# Side-chain replacements in a minibinder against a RelE/ParE family toxin

The target is a bacterial type II toxin-antitoxin system toxin of the RelE/ParE family.

Target sequence: MKLTRPVSWIKAARKDFETFPLDVQSDILSALTMVADGVTPGVAKPLKGLDGGVFELALRHRGDAFRAVYALKIDSDIWVLHAFQKKSKHGIKTPLSEINLIRERLRRLQEALR

Starting binder sequence: MEKFKEKAKRYIKITKEAIKEMKKNGAPKKAINQFWFLYLLFKVLERPPPDKKTIKLLEMAEKRAKKLLKALE

Structure prediction before any mutation:
Amino acid sequence: MKLTRPVSWIKAARKDFETFPLDVQSDILSALTMVADGVTPGVAKPLKGLDGGVFELALRHRGDAFRAVYALKIDSDIWVLHAFQKKSKHGIKTPLSEINLIRERLRRLQEALR
Amino acid sequence: MEKFKEKAKRYIKITKEAIKEMKKNGAPKKAINQFWFLYLLFKVLERPPPDKKTIKLLEMAEKRAKKLLKALE
């Protein structure tokens, strides 16, 4: 039997994701089905500045940069913690404010699941 | 393909109603989130012209939705 992990969303992350262009939403959801099947998508990279198991999907659409952040090690589910559009070109790194938001959401989620 | 689009439309409605009913009945958030993922997937599958990848993804999503819906019964 093939192992498939459910994908779960923090509510705020889901709502932000729904504002993305549909082509971006489609690409992110396709990548998440790969993650659910135990495959790391080519657009996924480990998110530095956080404990292991947190990854960022990097998508572009007509010159705009979109990000979706998920965690593998919280419980049996894949958890989508954050989705955001990266403002035009302050370099390639995820801004500290986004990192801090992700860290707080991760902490709250882990506390809630105890 | 009209059959493909009509199937996606049907499952958008089914998953949205399942979420509404589960919230009303106090179902666990993890169970509701599984339907949210499928709802979002069907929503994006309704619009683009179908190709082999999209058709395969819809078939997978349908199988999963049927399994989850049966668990609600």

All structures and effects described here came from computational prediction, and none was measured in a laboratory.

## N33F

The starting design served as the first parent, the best design so far against which a mutant was compared. N33F replaced an asparagine in binder helix 2 that rested against Ser8, in a strand of the target.

The replacement was computed to be strongly unfavorable, and the mutant could not be placed reliably on the target. A phenyl ring was probably too bulky for this position beside the strand.

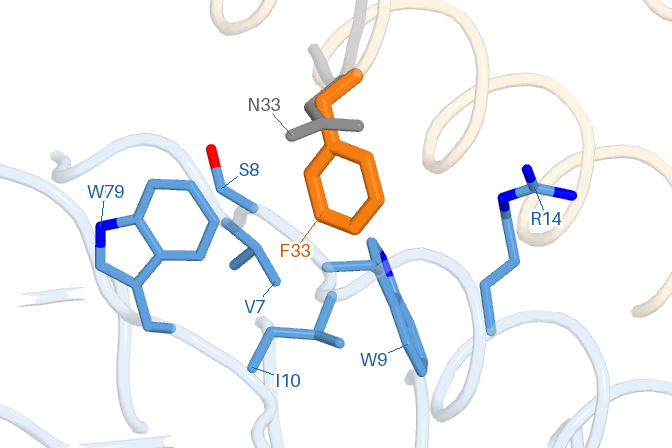
N33F laid onto the parent's pose near target Ser8 and Trp9, with the old side chain gray, the new one orange and target residues blue. Dashes in these pictures mark polar contacts in a single prediction; the discussion ignores those that don't recur across predictions.

## L41M and R47Y

Both replacements lay in helix 2, where Leu41 touched target Leu29 and Arg47 only grazed target Leu22.

Together they were computed to be unfavorable. Met41 kept the Leu29 contact and Tyr47 settled against Leu22, but binder Leu57 lost touch with target Thr33. The gain at the edge may have come at the expense of central packing, though neither replacement could be blamed individually.

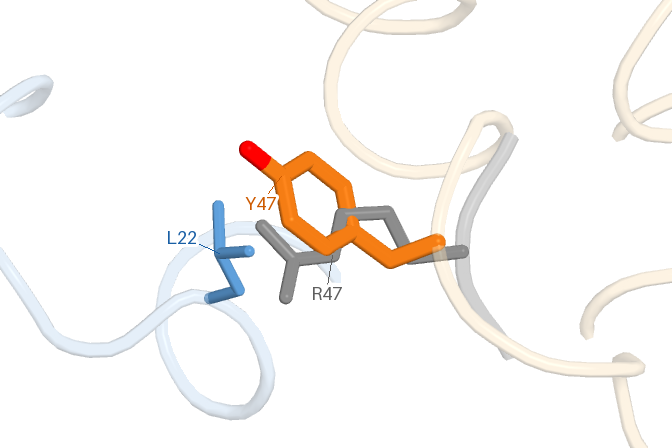
R47Y beside target Leu22.

## W36Y

Trp36, in helix 2, lay against target Arg14.

Tyrosine was computed to be neutral, and the parent was retained. Tyr36 preserved that contact and formed hydrogen bonds to target Arg14 and Glu18, while binder Leu40 lost contact with Arg14. Exposed hydrogen bonds often add little, because water offers equally good partners.

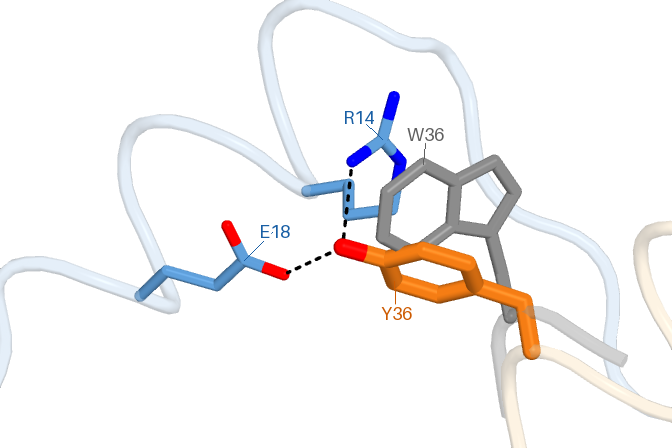
W36Y with target Arg14 and Glu18.

## K30A and R64E

Lys30, in helix 2, formed salt bridges with Asp75 and Asp77 in a target loop. Arg64, in helix 3, made only glancing contact with target Thr4.

The computed effect was unfavorable. Ala30 scarcely reached Asp77, while Glu64 and binder Phe37 and Met60 all came against target Leu3. The lost salt bridges were a plausible cause, but so was the charge reversal at position 64.

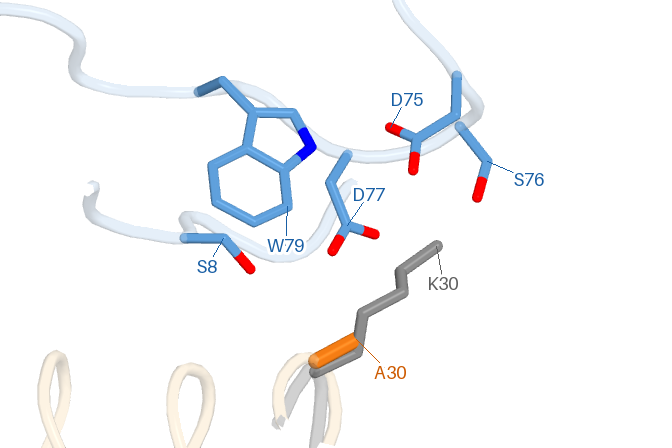
K30A near target Asp75, Ser76 and Asp77.

## P48L

Pro48, in the loop after helix 2, had no persistent contact with the target.

Leucine here was computed to be favorable, and the mutant became the parent. Leu48 reached target Leu22, probably extending the buried nonpolar surface.

Distant contacts shifted too. Binder Asn33 exchanged simple contact with target Ser8 for a hydrogen bond, and Gln34 bonded to the backbone of target Thr4. Lys30 gained target Pro6 but lost its salt bridge to Asp75, and Phe37 left target Trp9. Some of the benefit may therefore have come from a reseating of the whole helix.

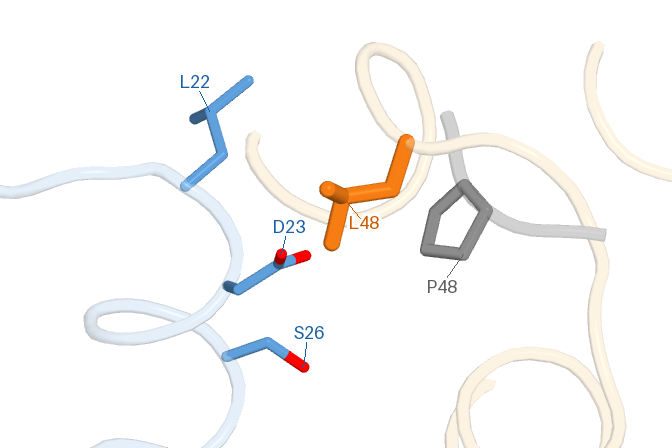
P48L with target Leu22, Asp23 and Ser26.

## L40F, L48N and K53N

In the parent, Leu40 touched target Trp9 and Leu29, Leu48 touched target Leu22, and Lys53 of helix 3 formed a salt bridge with target Asp27.

This combination was computed to be highly unfavorable. Phe40 spread across target Arg14, Phe17, Glu18 and Leu29, but Asn48 merely brushed Asp23 and Ser26, and Asn53 found no steady partner. Whatever the larger ring contributed, it apparently could not offset the loss of a nonpolar contact and an ion pair.

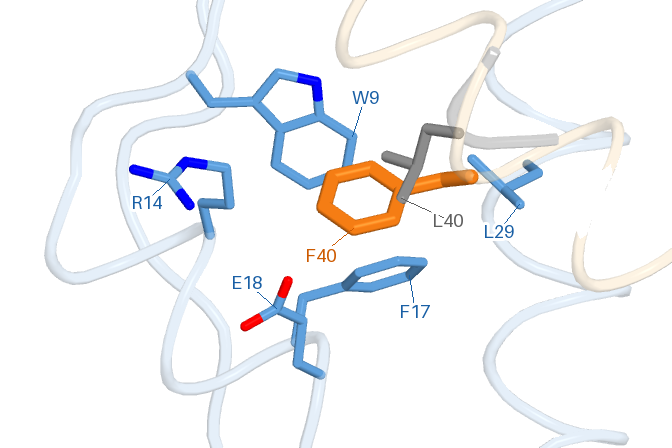
L40F among target Trp9, Arg14, Phe17, Glu18 and Leu29.

## K53Y

This mutant changed only Lys53, the partner of target Asp27.

A large unfavorable effect was computed. Tyr53 formed hydrogen bonds to target Asp27 and Ser30, and binder Leu40 gained contact with target Phe17. The result suggested that the positive charge mattered, and that a neutral hydroxyl was a poor substitute opposite the carboxylate.

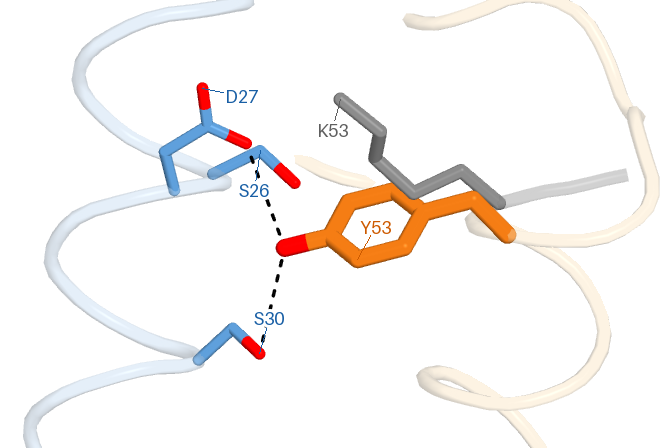
K53Y with target Ser26, Asp27 and Ser30.

## Q34R and R64K

Gln34, in helix 2, touched target Pro6 and formed a hydrogen bond to the Thr4 backbone. In this parent, Arg64 lay against target Thr33, bonded to its backbone and formed a salt bridge with target Asp37.

The pair was computed to be favorable, and both replacements passed into the new parent. Arg34 kept the glutamine's interactions and also reached target Leu3. Lys64 retained only the salt bridge, and binder Trp36 lost contact with target Arg14. The longer reach of Arg34 might have explained the gain, but the two effects were not separated.

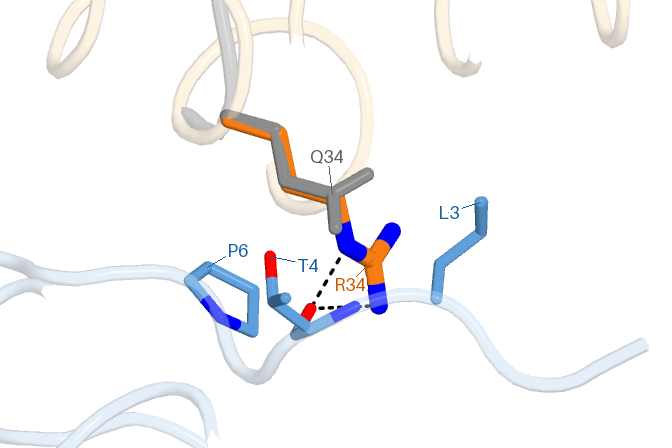
Q34R with target Leu3, Thr4 and Pro6.

## K64D

K64D reversed the charge of the lysine that paired with target Asp37.

The change was computed to be markedly unfavorable. Asp64 made no lasting contact with the target. Being short and negative, it could not preserve the salt bridge and was probably repelled by Asp37.

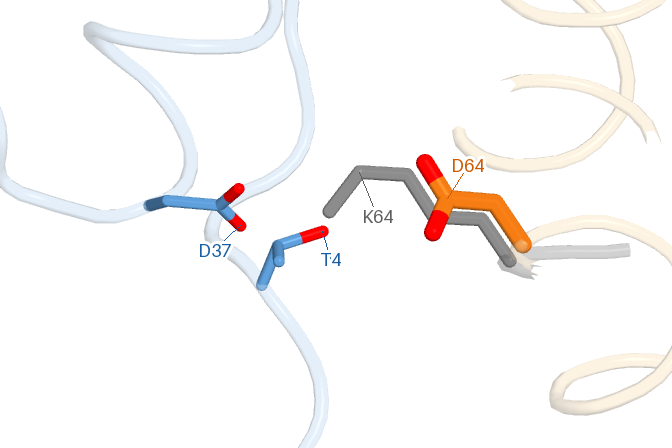
K64D near target Thr4 and Asp37.

## R34H

Arg34 lay along target Leu3 and Pro6 and donated a hydrogen bond to the Thr4 backbone.

Histidine made no appreciable computed difference, so arginine stayed. His34 kept the hydrogen bond and touched target Thr4, Arg5 and Pro6, although it no longer reached Leu3. Neither a full positive charge nor the Leu3 contact seemed essential, provided the side chain covered this segment and bonded to its backbone.

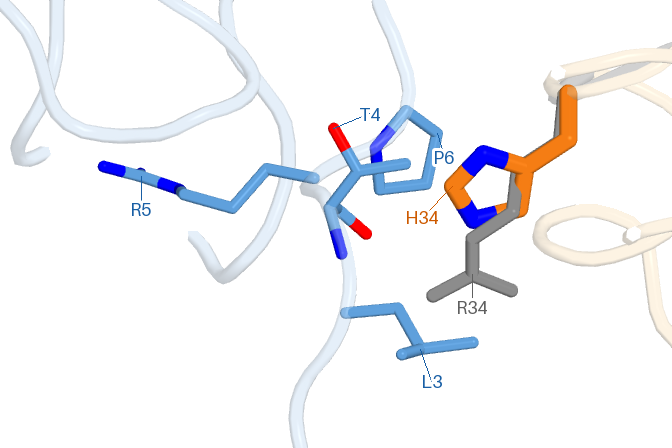
R34H along target Leu3, Thr4, Arg5 and Pro6.

## A18T, L40I and L57F

Ala18, in helix 1, had no regular contact with the target. Leu40 touched target Trp9 and Leu29, and Leu57, in helix 3, touched target Ser30.

The mutant was computed to be unfavorable. Thr18 remained off the interface, Ile40 kept Leu29 but lost Trp9, and Phe57 covered both Leu29 and Ser30. These contacts did not clearly explain the result. Threonine is less suited to a helix than alanine, so an effect on the binder's own fold was possible.

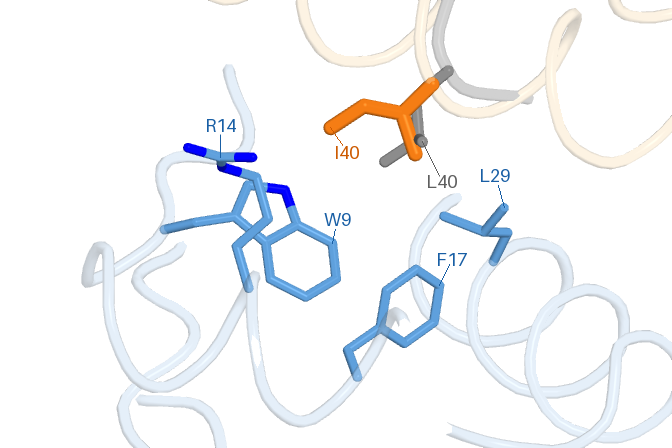
L40I near target Trp9, Arg14, Phe17 and Leu29.

## N33F and R47I

Asn33 now formed a hydrogen bond with target Ser8, and Arg47 rested against target Leu22.

Replacing both was computed to be very unfavorable, and no dependable binding mode emerged. N33F alone had done the same to the starting design, so it was the likelier cause. Little could be concluded about Ile47.

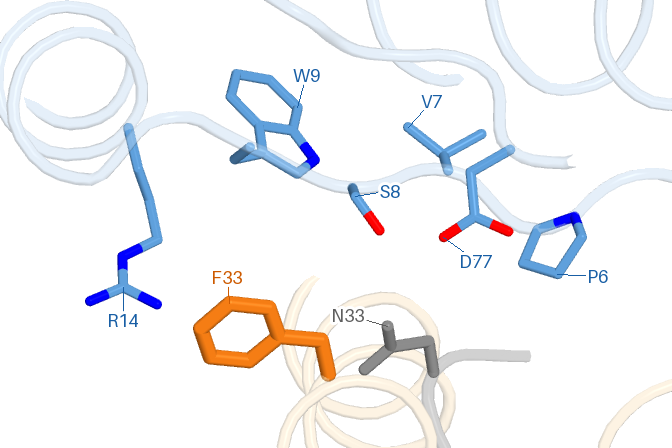
N33F near target Val7, Ser8 and Trp9.

## R34S and M60Q

Arg34 engaged target Leu3, Pro6 and the Thr4 backbone, while Met60, in helix 3, lay against target Thr33.

The calculation found the pair unfavorable. Ser34 made only slight contact with Pro6, and Gln60 had no stable partner. Serine was probably too short to reach the backbone, and glutamine too polar to stand in for methionine. Either loss could have mattered.

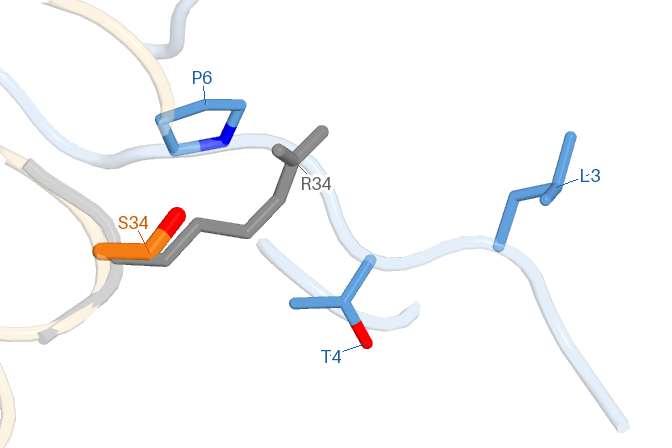
R34S near target Leu3, Thr4 and Pro6.

## L48D and K53D

Aspartates replaced Leu48, the neighbor of target Leu22, and Lys53, the partner of target Asp27.

Their joint effect was computed to be strongly unfavorable. Asp48 formed a hydrogen bond to target Ser26, but Asp53 held no contact. Farther away, binder Asn33 gained a bond to the target Trp9 backbone, while Lys30 lost target Pro6 and Ser76, and Arg34 lost Leu3. Besides removing useful contacts, the replacements brought negative charge toward a helix bearing Asp23 and Asp27, which probably added repulsion.

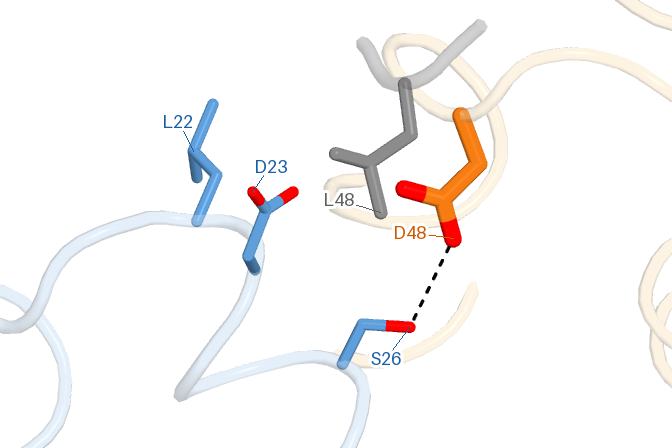
L48D with target Leu22, Asp23 and Ser26.

## L40P, K53E and K64Q

Leu40 touched target Trp9 and Leu29, while Lys53 and Lys64 paired with target Asp27 and Asp37, respectively.

The computed outcome was severely unfavorable, with no well-defined complex. Each replacement offered a possible reason: proline could break helix 2, glutamate put like charges together, and glutamine could not form a salt bridge.

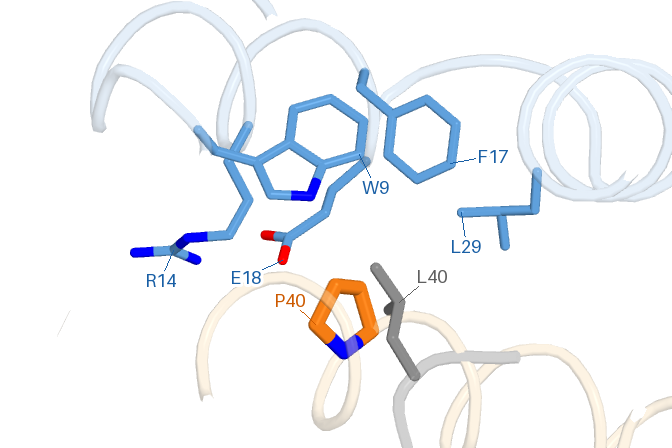
L40P near target Trp9, Arg14, Phe17, Glu18 and Leu29.

## R34H, L41E and R47P

All three positions lay in helix 2. Arg34 contacted target Leu3, Thr4 and Pro6, Leu41 contacted target Leu29, and Arg47 contacted target Leu22.

This mutant was computed to be highly unfavorable, and its position on the target was uncertain. Since R34H alone had been neutral, suspicion fell on the other replacements. Glu41 would have put a charge against a leucine, and Pro47 could have distorted the end of the helix.

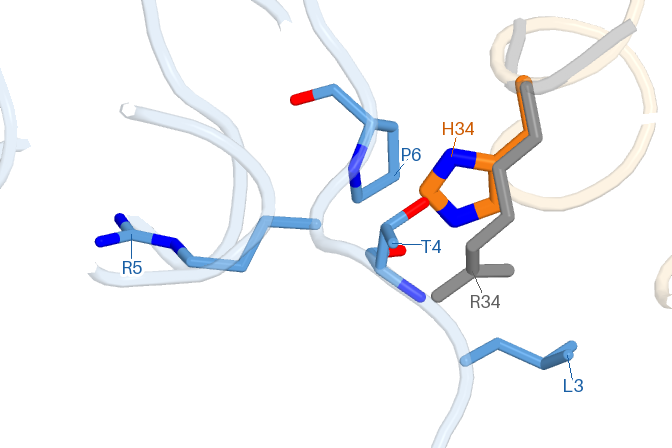
R34H laid onto the parent's pose near target Leu3, Thr4, Arg5 and Pro6.

## L40I, L41I and L57F

Leu40 and Leu41 both touched target Leu29, with Leu40 also reaching Trp9. Leu57 touched target Ser30.

The set was computed to be favorable and was adopted as the parent. Both isoleucines lay against Leu29, Phe57 spanned Leu29 and Ser30, and binder Lys64 gained contact with target Thr33. A closer nonpolar fit around Leu29 was a reasonable explanation.

L40I and L57F had been unfavorable in the same parent when combined with A18T instead of L41I. Thus Ile41 may have helped, Thr18 may have hurt, or both.

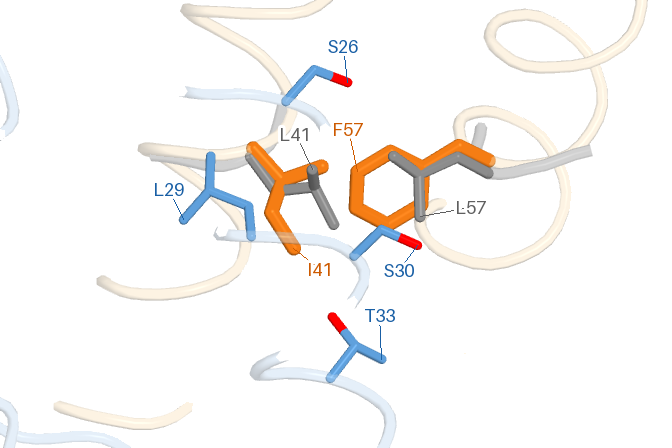
L57F and L41I with target Ser26, Leu29, Ser30 and Thr33.

## I41E and K53N

Ile41 rested against target Leu29, and Lys53 maintained its salt bridge to target Asp27.

The replacements were computed to be very unfavorable, and the prediction gave no trustworthy arrangement of the two proteins. Burying a carboxylate against Leu29 and removing the charge opposite Asp27 were both likely costs, in keeping with earlier mutants at these positions.

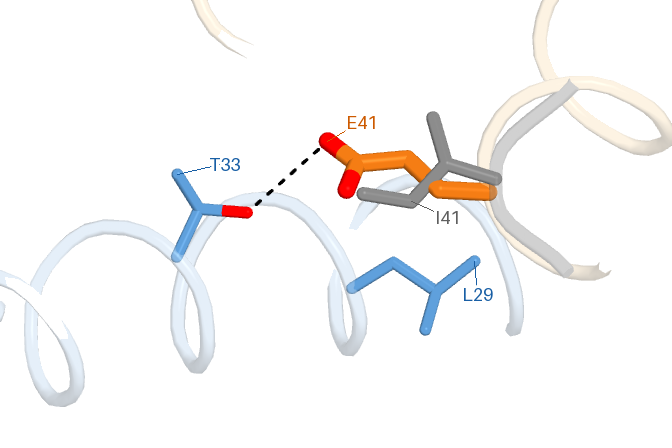
I41E near target Leu29 and Thr33.

## The resulting design

The best design carried Q34R, L40I, L41I, P48L, L57F and R64K. It was computed to be far more favorable than the starting design, and its interface was predicted with confidence.

Final binder sequence: MEKFKEKAKRYIKITKEAIKEMKKNGAPKKAINRFWFLYIIFKVLERLPPDKKTIKFLEMAEKKAKKLLKALE

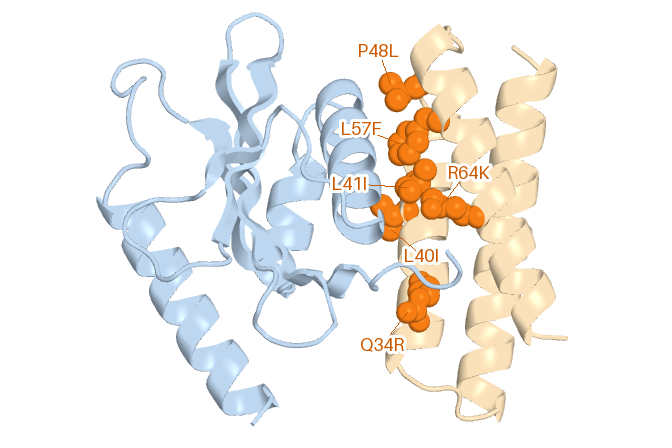
The final complex, with the target pale blue, the binder pale orange and side chains that differ from the start shown as orange spheres.

## What the predictions favor against this target

The predictions favored a nonpolar center built around target Leu29. Binder Phe37, Ile40, Ile41, Val44 and Phe57 surrounded this residue, with Met60 on nearby Thr33, although Phe37 and Val44 were never varied. A leucine at binder position 48 extended the surface to target Leu22, which Arg47 also touched.

Around this center, the modelled interface paired positive side chains with the target's aspartates: Lys53 with Asp27, Lys64 with Asp37 and Lys30 with Asp77. Single replacements supported the first two pairings, whereas Lys30 was changed only alongside another residue.

Beside the target's N-terminal segment, the predictions favored a small polar residue at binder position 33, where asparagine bonded to Ser8. Position 34 suited arginine or histidine, which could cover Pro6 and bond to the Thr4 backbone. At position 36, next to target Arg14, tryptophan and tyrosine fared alike.

The clearest changes to avoid were a bulky ring at position 33, loss of the positive charge at 53 and a negative charge at 64. Acidic residues at 41 or 48 and prolines in helix 2 also appeared only in strongly unfavorable mutants, though always with other replacements. Additional hydrogen bonds did not in themselves improve predicted binding, and they did not make up for a lost salt bridge or nonpolar contact.